The starting design is a 118-residue nanobody modelled against the DUF1127 domain-containing protein of Starkeya novella. It lies against a mostly helical patch of the target, which it meets with all three CDR loops and part of its framework. Structures and binding outcomes alike are inferred by computation here, and none has been measured.

Target sequence: MHTPTTIPPLTPRPAPAAERATERRRVDRENATRLARTYDERLQVMAKDVEHILARQDSVTPDDLATLGWTSAEIVEMSPEALNIVRARATRHAH

Starting nanobody: EVQLVESGGGLVQPGGSLRLSCAASDYISSLDIVGWYRQAPGKGREFVAAIFSSGRIDYADSVKGRFTISRDNSKNTVYLQMNSLRAEDTAVYYCAAVDLGPSHAEYWGQGTQVTVSS

Structure prediction before any mutation:
């Protein structure tokens, strides 16, 4: 099951104990620090999620983003620009 | 273009209550999400509460249990009922809305001041 969780997988628990808990701790810490990243980096992650949603349906809703784990604060502040980024890319390719 | 106008702010003692209103110039039911933010002097803007067109409601942890967001489509208005107010709730409160349709735009009101002080 390597399919479509959020683009960066945030599930170190299911990782088999191939190495040790040490490696899972490192991955957990790296995922947590990504959540503290700059606005621009979070915006690009949301744009990628928006692009993924639009590959499967004609529109994106705030509920689609909330289901992926985005907070209401992030959705209100970032989703119009994330959609703008994705639609600008599509305009260059589609027409 | 949607215009949002906040009202209901004022001066209140700790433990008191206020109800904020956010009136929209267009059908509020066409907006995908309507929410409240606040900004205290010298601080960043903080999420307070939001109501989605689907009916989903979210609150910031700092206000959960004390604040209630609601929507009245017939009055084209979203309300924020604020109970058990504390000094740290002092801020300018902004209404914000998002429409992710073809125009994919966000809208902000000009804000209403809430001051909680003895």
């Amino acid at each position: 099951m390597h399919t479509p969780t959020t683009i960066p997988p945030l599930t170190p628990r299911p990782a088999p104990a191939a190495e040790r808990a040490t490696e899972r701790r490192r991955v957990d810490r790296e995922n947590a620090t990504r959540l503290a990243r700059t606005y621009d980096e979070r915006l690009q992650v949301m744009a990628k999620d928006v692009e993924h949603i639009l590959a499967r349906q004609d529109s994106v809703t705030p509920d689609d983003l909330a289901t992926l784990g985005w907070t209401s604060a992030e959705i209100v502040e970032m989703s119009p620009e994330a959609l703008n980024i994705v639609r600008a890319r599509a305009t260059r390719h589609a027409h | 273009e949607v215009q949002l106008v906040e009202s209901g702010g004022g001066l209140v003692q700790p433990g008191g209550s206020l109800r904020l209103s956010c009136a929209a110039s267009d059908y509020i039911s066409s907006l995908d999400i309507v929410g409240w933010y606040r900004q205290a002097p010298g601080k960043g803007r903080e999420f307070v509460a939001a109501i989605f067109s689907s009916g989903r409601i979210d609150y910031a942890d700092s206000v959960k249990g004390r604040f209630t967001i609601s929507r009245d489509n017939s009055k084209n208005t979203v309300y924020l009922q604020m109970n058990s107010l504390r000094a740290e709730d002092t801020a300018v409160y902004y209404c914000a809305a998002v429409d992710l349709g073809p125009s994919h735009a966000e809208y902000w009101g000009q804000g209403t001041q809430v001051t909680v002080s003895s």

Residues are numbered sequentially along each chain, without an antibody numbering scheme. The binder's D32, I33, F52 and L100 gather around target P62, while its V98 and H104 cover the stretch from target V76 to N84. Framework residues Y37 and F47 rest against the helix carrying target S72 and A73. Binder S54 and D58 form hydrogen bonds to target D63 and S72, respectively.

The first design makes the substitution V98Y in CDR3, where the valine lies against target V76 and P80. The predicted binding verdict is strongly unfavorable. No reliable pose emerges, perhaps because a space suited to a compact, branched side chain cannot hold a phenol ring.

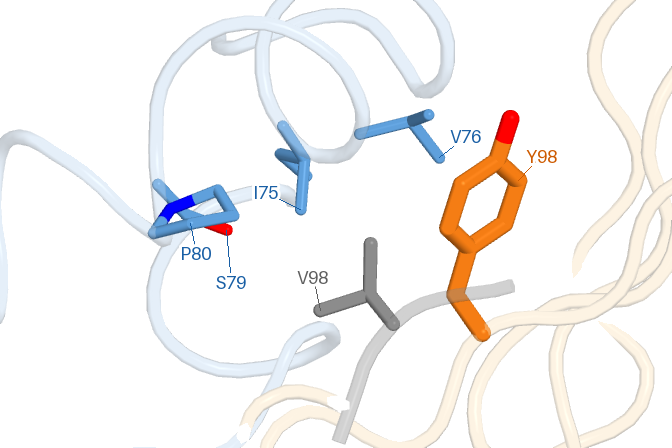
V98Y near target I75, V76, S79 and P80, with the old side chain gray, the new one orange and target residues blue, as in every close-up. These views use one predicted model apiece and draw its polar contacts as dashes; the description keeps to bonds found in a majority of the models.

D58A+V98L pairs a smaller change to that valine with removal of the CDR2 carboxylate bonded to target S72. In this variant, predicted recognition of the target is much poorer. The complex cannot be placed with confidence. Alanine cannot make the hydrogen bond and leucine may crowd target V76 and P80, but the two effects cannot be separated.

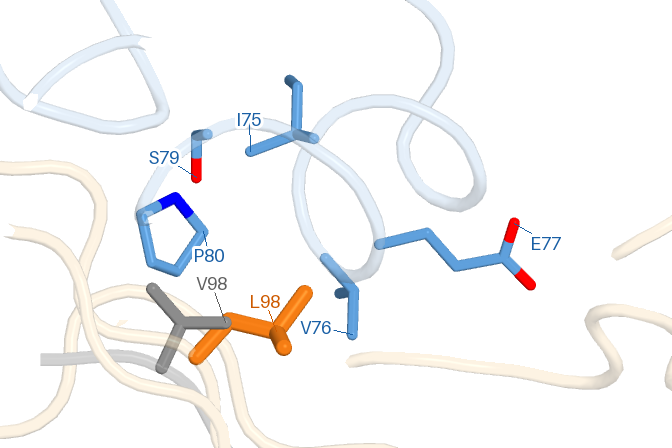
V98L, laid onto the earlier pose, near target V76, S79 and P80.

F52L replaces the CDR2 ring that spans target P62, D63, A66 and S72. Compared with the running best, it is predicted to reduce affinity. Leucine retains only P62, although binder I33 now reaches target S72. The broad, flat ring probably covers this surface better than a branched chain can.

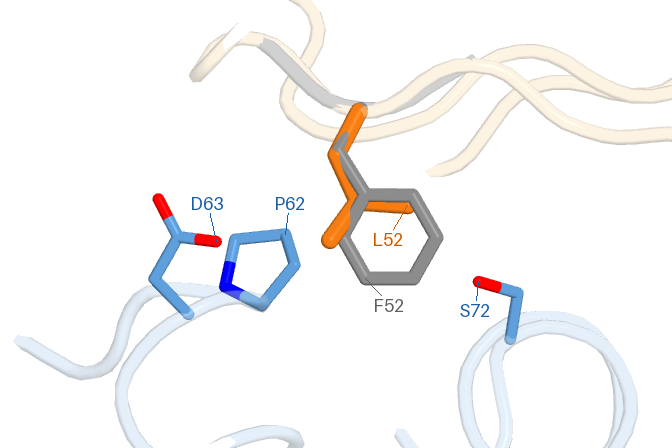
F52L near target P62, D63 and S72, with the old binder laid onto the new pose.

L100E changes the CDR3 leucine that sits among target T61, P62, S79, P80 and L83. Engineered into the running best, it is expected to loosen binding greatly. The model finds no dependable pose, plausibly because burying a carboxylate in largely nonpolar surroundings means shedding water with little in return.

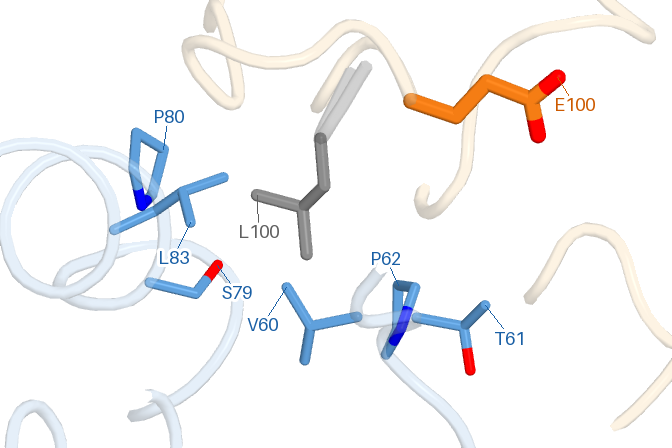
L100E, laid onto the earlier pose, among target T61, P62, S79, P80 and L83.

R56Y exchanges a CDR2 arginine that only grazes target D63 and A66. The computed outcome is a gain in binding, and R56Y is carried forward. Tyrosine itself just brushes target D63 and S72, but binder Y37 acquires a hydrogen bond to target E77. The benefit may therefore be indirect, arising from a small change in how the nanobody sits.

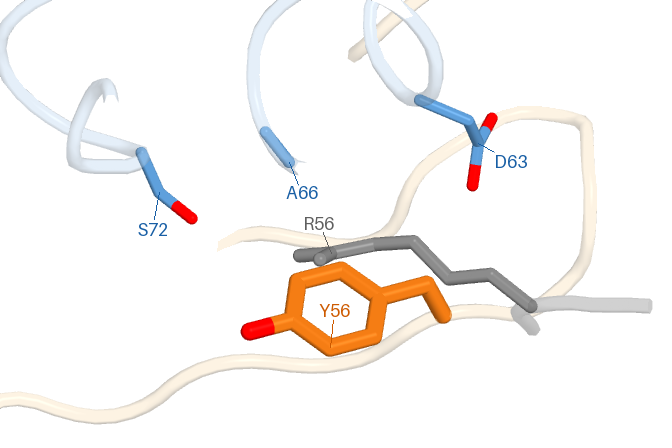
R56Y beside target D63, A66 and S72.

L100W enlarges the leucine, which in the new running best touches target V60, T61, P62, S79 and L83. Its predicted effect on target binding is a severe impairment. No trustworthy pose results, which suggests that the double ring is hard to accommodate, hydrophobic though it is.

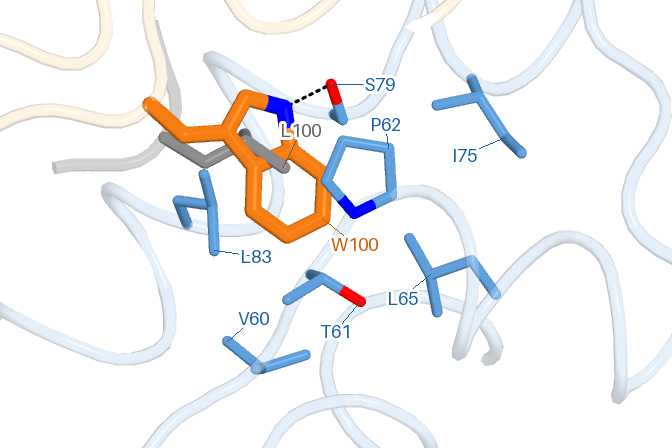
L100W among target V60, P62, L65, I75 and L83.

D32Q lengthens and neutralizes a CDR1 residue that rests on target P62. The modelled verdict on binding is strongly unfavorable. Glutamine still meets P62, and binder F52 and L100 pick up target A66 and P80, respectively. However, binder I33 loses target I75, L100 loses target V60, and the backbone of binder G101 loses a hydrogen bond to target R87. The cost seems to lie in these shifts among the neighbors.

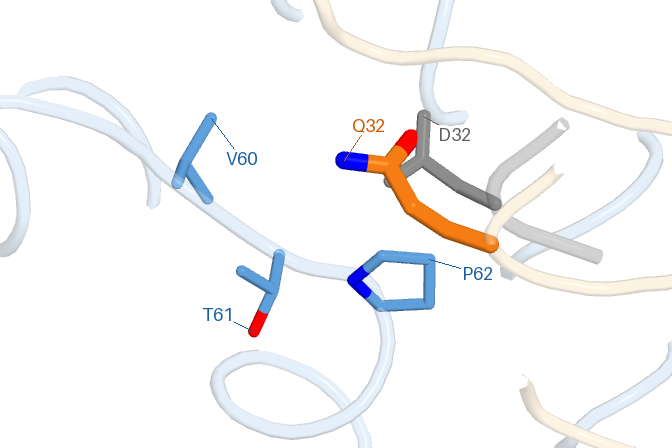
D32Q beside target V60, T61 and P62.

F52Y adds a hydroxyl to the ring now lying over target P62, D63 and S72. Recognition of the target is predicted to be far poorer. The variant has no well-defined pose, so the reason is uncertain, but the ring's tip may lack room or a partner for a polar group.

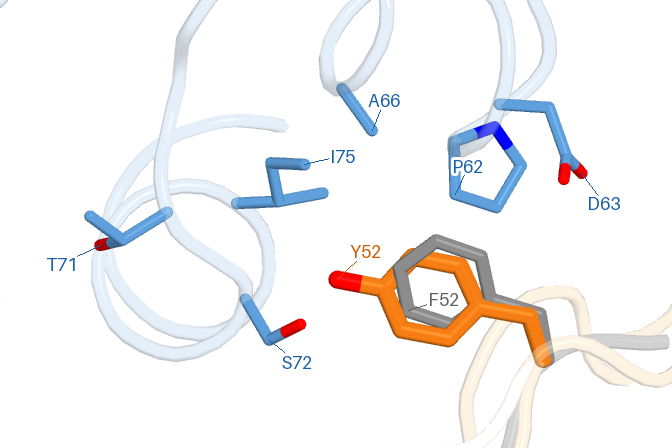
F52Y, laid onto the earlier pose, near target P62, D63, A66 and S72.

Y56Q puts a flexible amide in place of the tyrosine that lightly touches target D63 and S72. Relative to the running best, it is predicted to reduce affinity sharply. The placement of the nanobody becomes uncertain. Such faint contacts do not explain so large an effect, though they leave open a role for tyrosine in shaping CDR2.

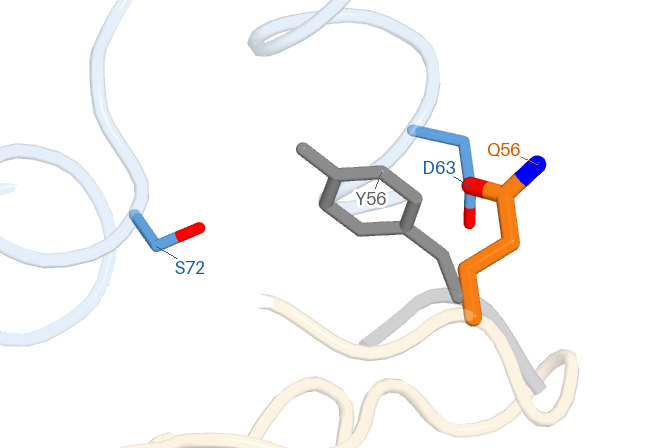
Y56Q, laid onto the earlier pose, beside target D63 and S72.

I33L moves a branch in the CDR1 side chain nestled against target P62, I75 and V76. Introduced into the running best, it loosens modelled binding drastically. No convincing pose remains. Since the two residues match in size and are both hydrophobic, shape is the likely issue.

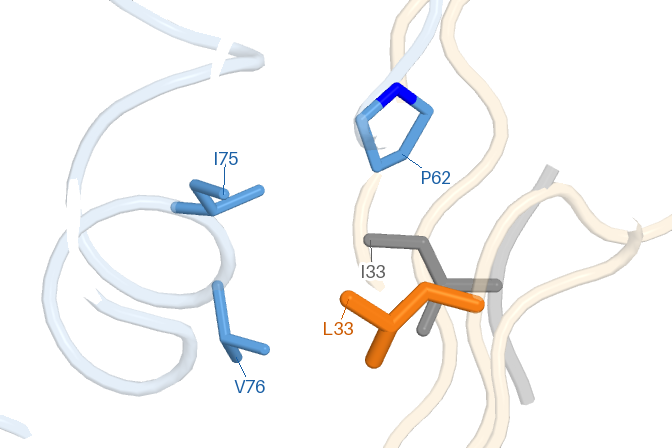
I33L against target P62, I75 and V76.

L100W+E106Q again replaces the leucine between target V60 and L83, and also neutralizes a CDR3 glutamate on the fringe of target V76, E77 and P80. The predicted outcome is a large loss of binding. In a shifted pose, tryptophan adds target L65 and a hydrogen bond to target S79, while glutamine meets target L10 and P80 and bonds to the backbone of V76 and E77. Binder F52 reaches target I75, but the bond from binder G101 to target R87 disappears. The new contacts evidently fail to compensate, perhaps because making them displaces the binder.

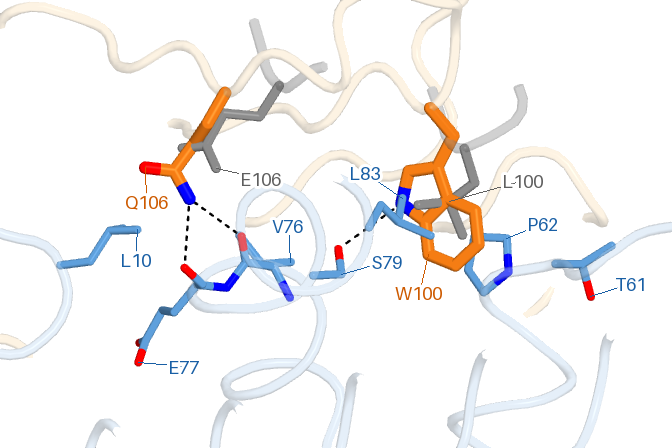
L100W+E106Q with target L10, P62, V76, E77, S79 and L83.

L100F offers a single aromatic ring to the site where leucine contacts target V60, T61, P62, S79 and L83. The prediction for target binding is an improvement, and L100F joins R56Y in the running best. Phenylalanine keeps these partners and adds target L65 and I75. Binder F52 gains target A66 and I75, and binder H104 gains target R87, although the G101 hydrogen bond is lost. The ring probably fills the hydrophobic site more fully than leucine, without the bulk of tryptophan.

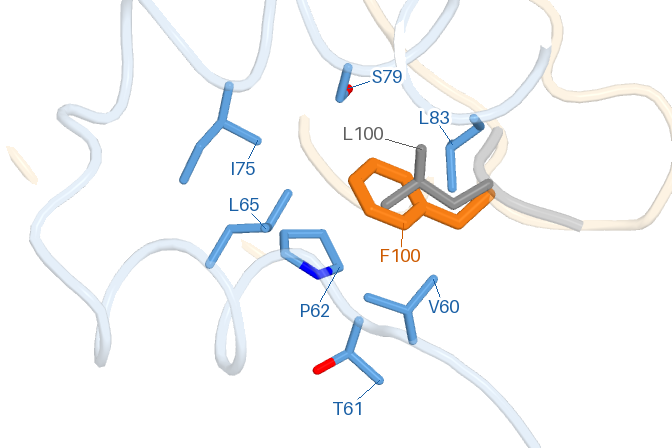
L100F among target V60, P62, L65, I75 and L83.

D32Q is next made in this F100 background, where the aspartate still rests on target P62. The predicted verdict is markedly unfavorable. Glutamine keeps the same contact but the pose shifts, so the local chemistry does not account for the result.

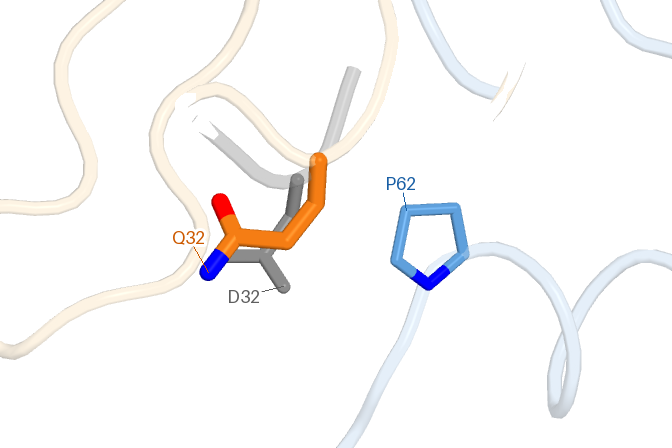
D32Q beside target P62.

A50G removes a CDR2 methyl group that scarcely reaches target S72. Computed recognition of the target is much poorer. Glycine makes no consistent contact with the target. So marginal a contact is unlikely to be the whole cause, and the methyl may instead support neighboring side chains or restrain the backbone.

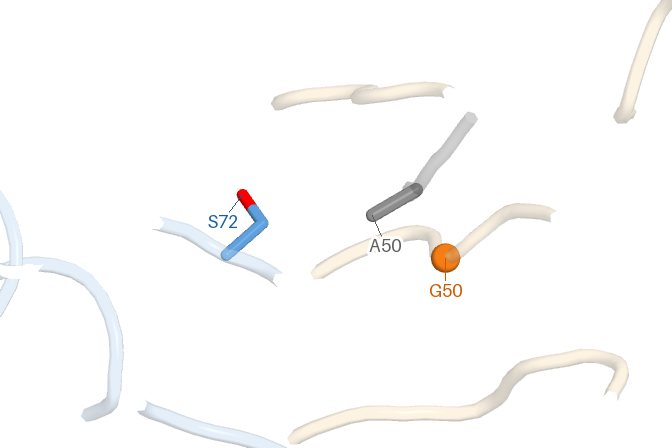
A50G near target S72.

F52W expands the ring that now covers target P62, D63, A66, S72 and I75. Against the running best, it is expected to lower affinity substantially. Tryptophan forms a hydrogen bond to target S72 but gives up A66. Binder S54 also loses its bond to target D63, and binder F100 and H104 part from target L83 and R87, respectively. With leucine and tyrosine also faring worse, this position appears to need the size and nonpolar character of phenylalanine.

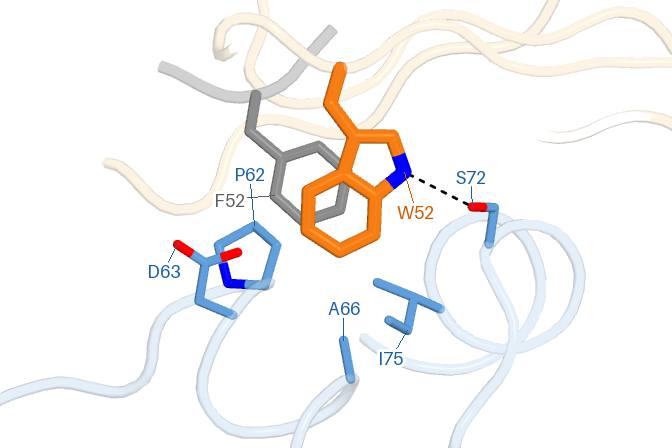
F52W among target P62, D63, A66, S72 and I75.

I33F+S54P alters both the isoleucine against target P62, I75 and V76 and the serine bonded to target D63. Built into the running best, the pair is predicted to weaken binding greatly. No pose can be assigned with confidence. The ring may overfill a snug space, while proline removes the hydroxyl and constrains CDR2, and either could be responsible.

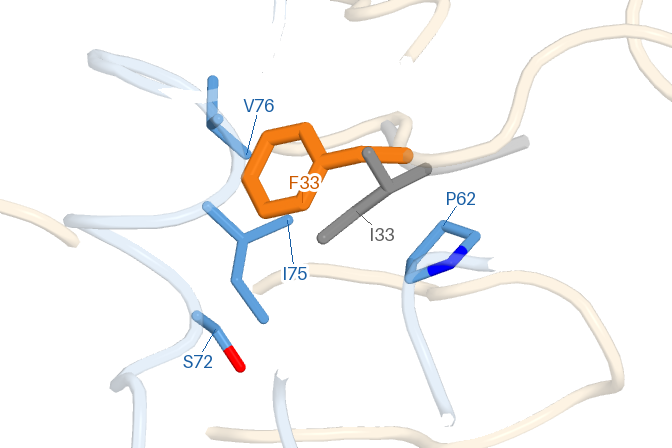
I33F, laid onto the earlier pose, near target P62, S72, I75 and V76.

D58W places a large aromatic group where aspartate touches and hydrogen-bonds to target S72. The modelled outcome is a steep loss of binding. The complex has no reliable arrangement. Both this design and the one containing D58A lack the carboxylate, consistent with a need for a small acceptor opposite the serine.

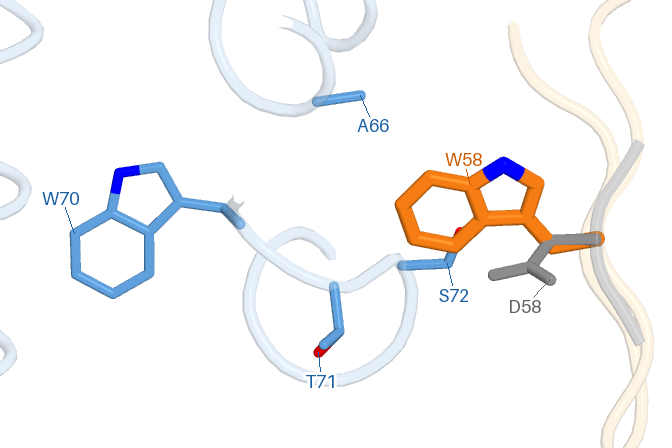
D58W, laid onto the earlier pose, near target A66, W70, T71 and S72.

D32Q+H104S combines the change beside target P62 with replacement of the CDR3 histidine lying against target L83, N84 and R87. The computed effect on target binding is an improvement, and both substitutions are carried forward. Q32 stays on P62. Serine contacts target P80 and L83 and hydrogen-bonds to R87, while its backbone bonds to N84. The backbone of binder G101 regains its bond to R87, although binder F52 loses target A66 and I75 and binder F100 loses target L65.

Because D32Q alone is far worse in the same background, H104S is what reverses the result, probably by letting CDR3 settle closer to the target helix. Whether Q32 helps alongside it is unknown, since H104S is not examined alone.

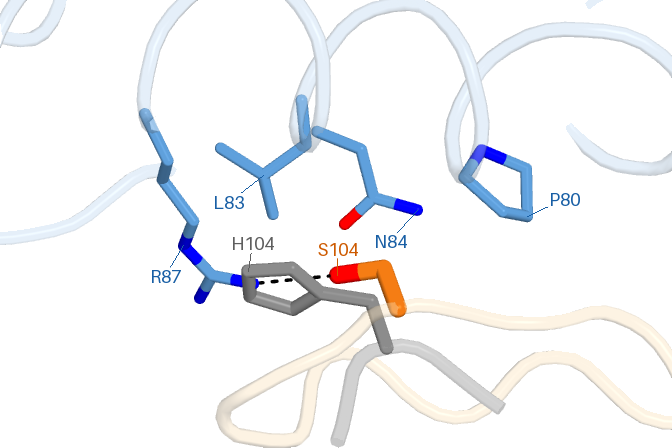
H104S beside target P80, L83, N84 and R87, with the old binder laid onto the new pose.

S54N+F100W changes the serine bonded to target D63 and the phenylalanine seated among target V60, T61, P62, S79 and L83, whose backbone now bonds to R87. The predicted binding verdict is heavily unfavorable. Asparagine barely reaches D63, and binder S104 loses target L83. Tryptophan keeps the earlier contacts and adds target L65 and a hydrogen bond to S79. Blame cannot be apportioned, although every design with W100 fares poorly.

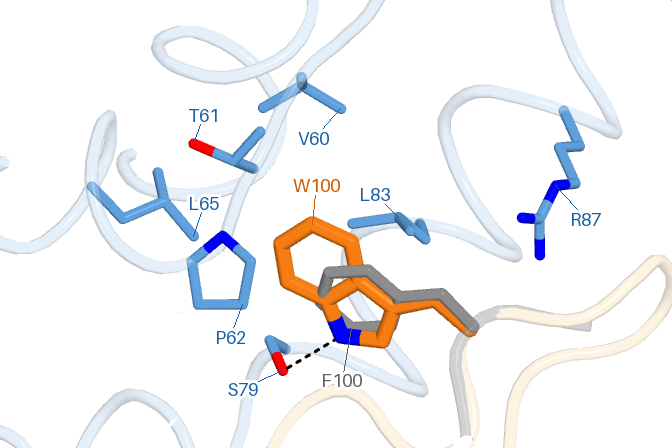
F100W among target V60, P62, L65, S79, L83 and R87, with the old binder laid onto the new pose.

The best design overall is thus D32Q+R56Y+L100F+H104S. It has a confidently modelled interface and is predicted to bind far better than the starting nanobody.

Final sequence: EVQLVESGGGLVQPGGSLRLSCAASDYISSLQIVGWYRQAPGKGREFVAAIFSSGYIDYADSVKGRFTISRDNSKNTVYLQMNSLRAEDTAVYYCAAVDFGPSSAEYWGQGTQVTVSS

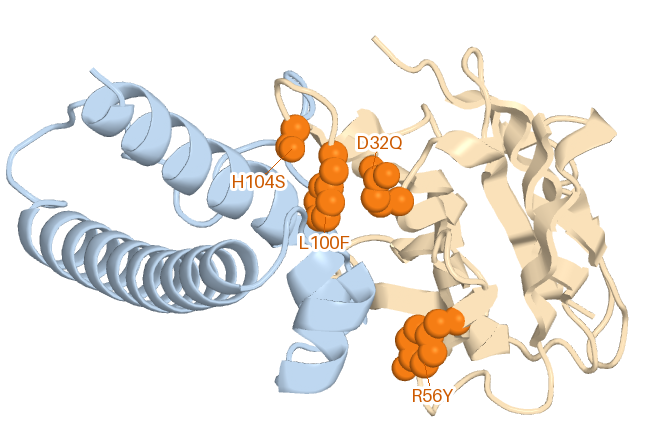
The final complex, with the target pale blue, the binder pale orange and side chains that differ from the start as orange spheres.

For this target, the predictions favor closely fitted hydrophobic side chains around its P62, I75, V76, P80 and L83. On the binder, that means isoleucine at 33, valine at 98 and phenylalanine at both 52 and 100, with framework Y37 and F47 lying against the adjoining helix. Around this core they favor small polar residues: binder S54 for target D63, D58 for target S72, and S104, together with the CDR3 backbone, for target N84 and R87. Binder Y56 and A50 are worth retaining despite their faint contacts, whereas Q32 is supported only in company with S104. The predictions argue against glutamate at 100, tryptophan at 52, 58 or 100, tyrosine at 52 or 98, and even the conservative exchange of isoleucine for leucine at 33. Extra contacts from a larger side chain are a poor guide here, since they can come at the expense of the fit elsewhere.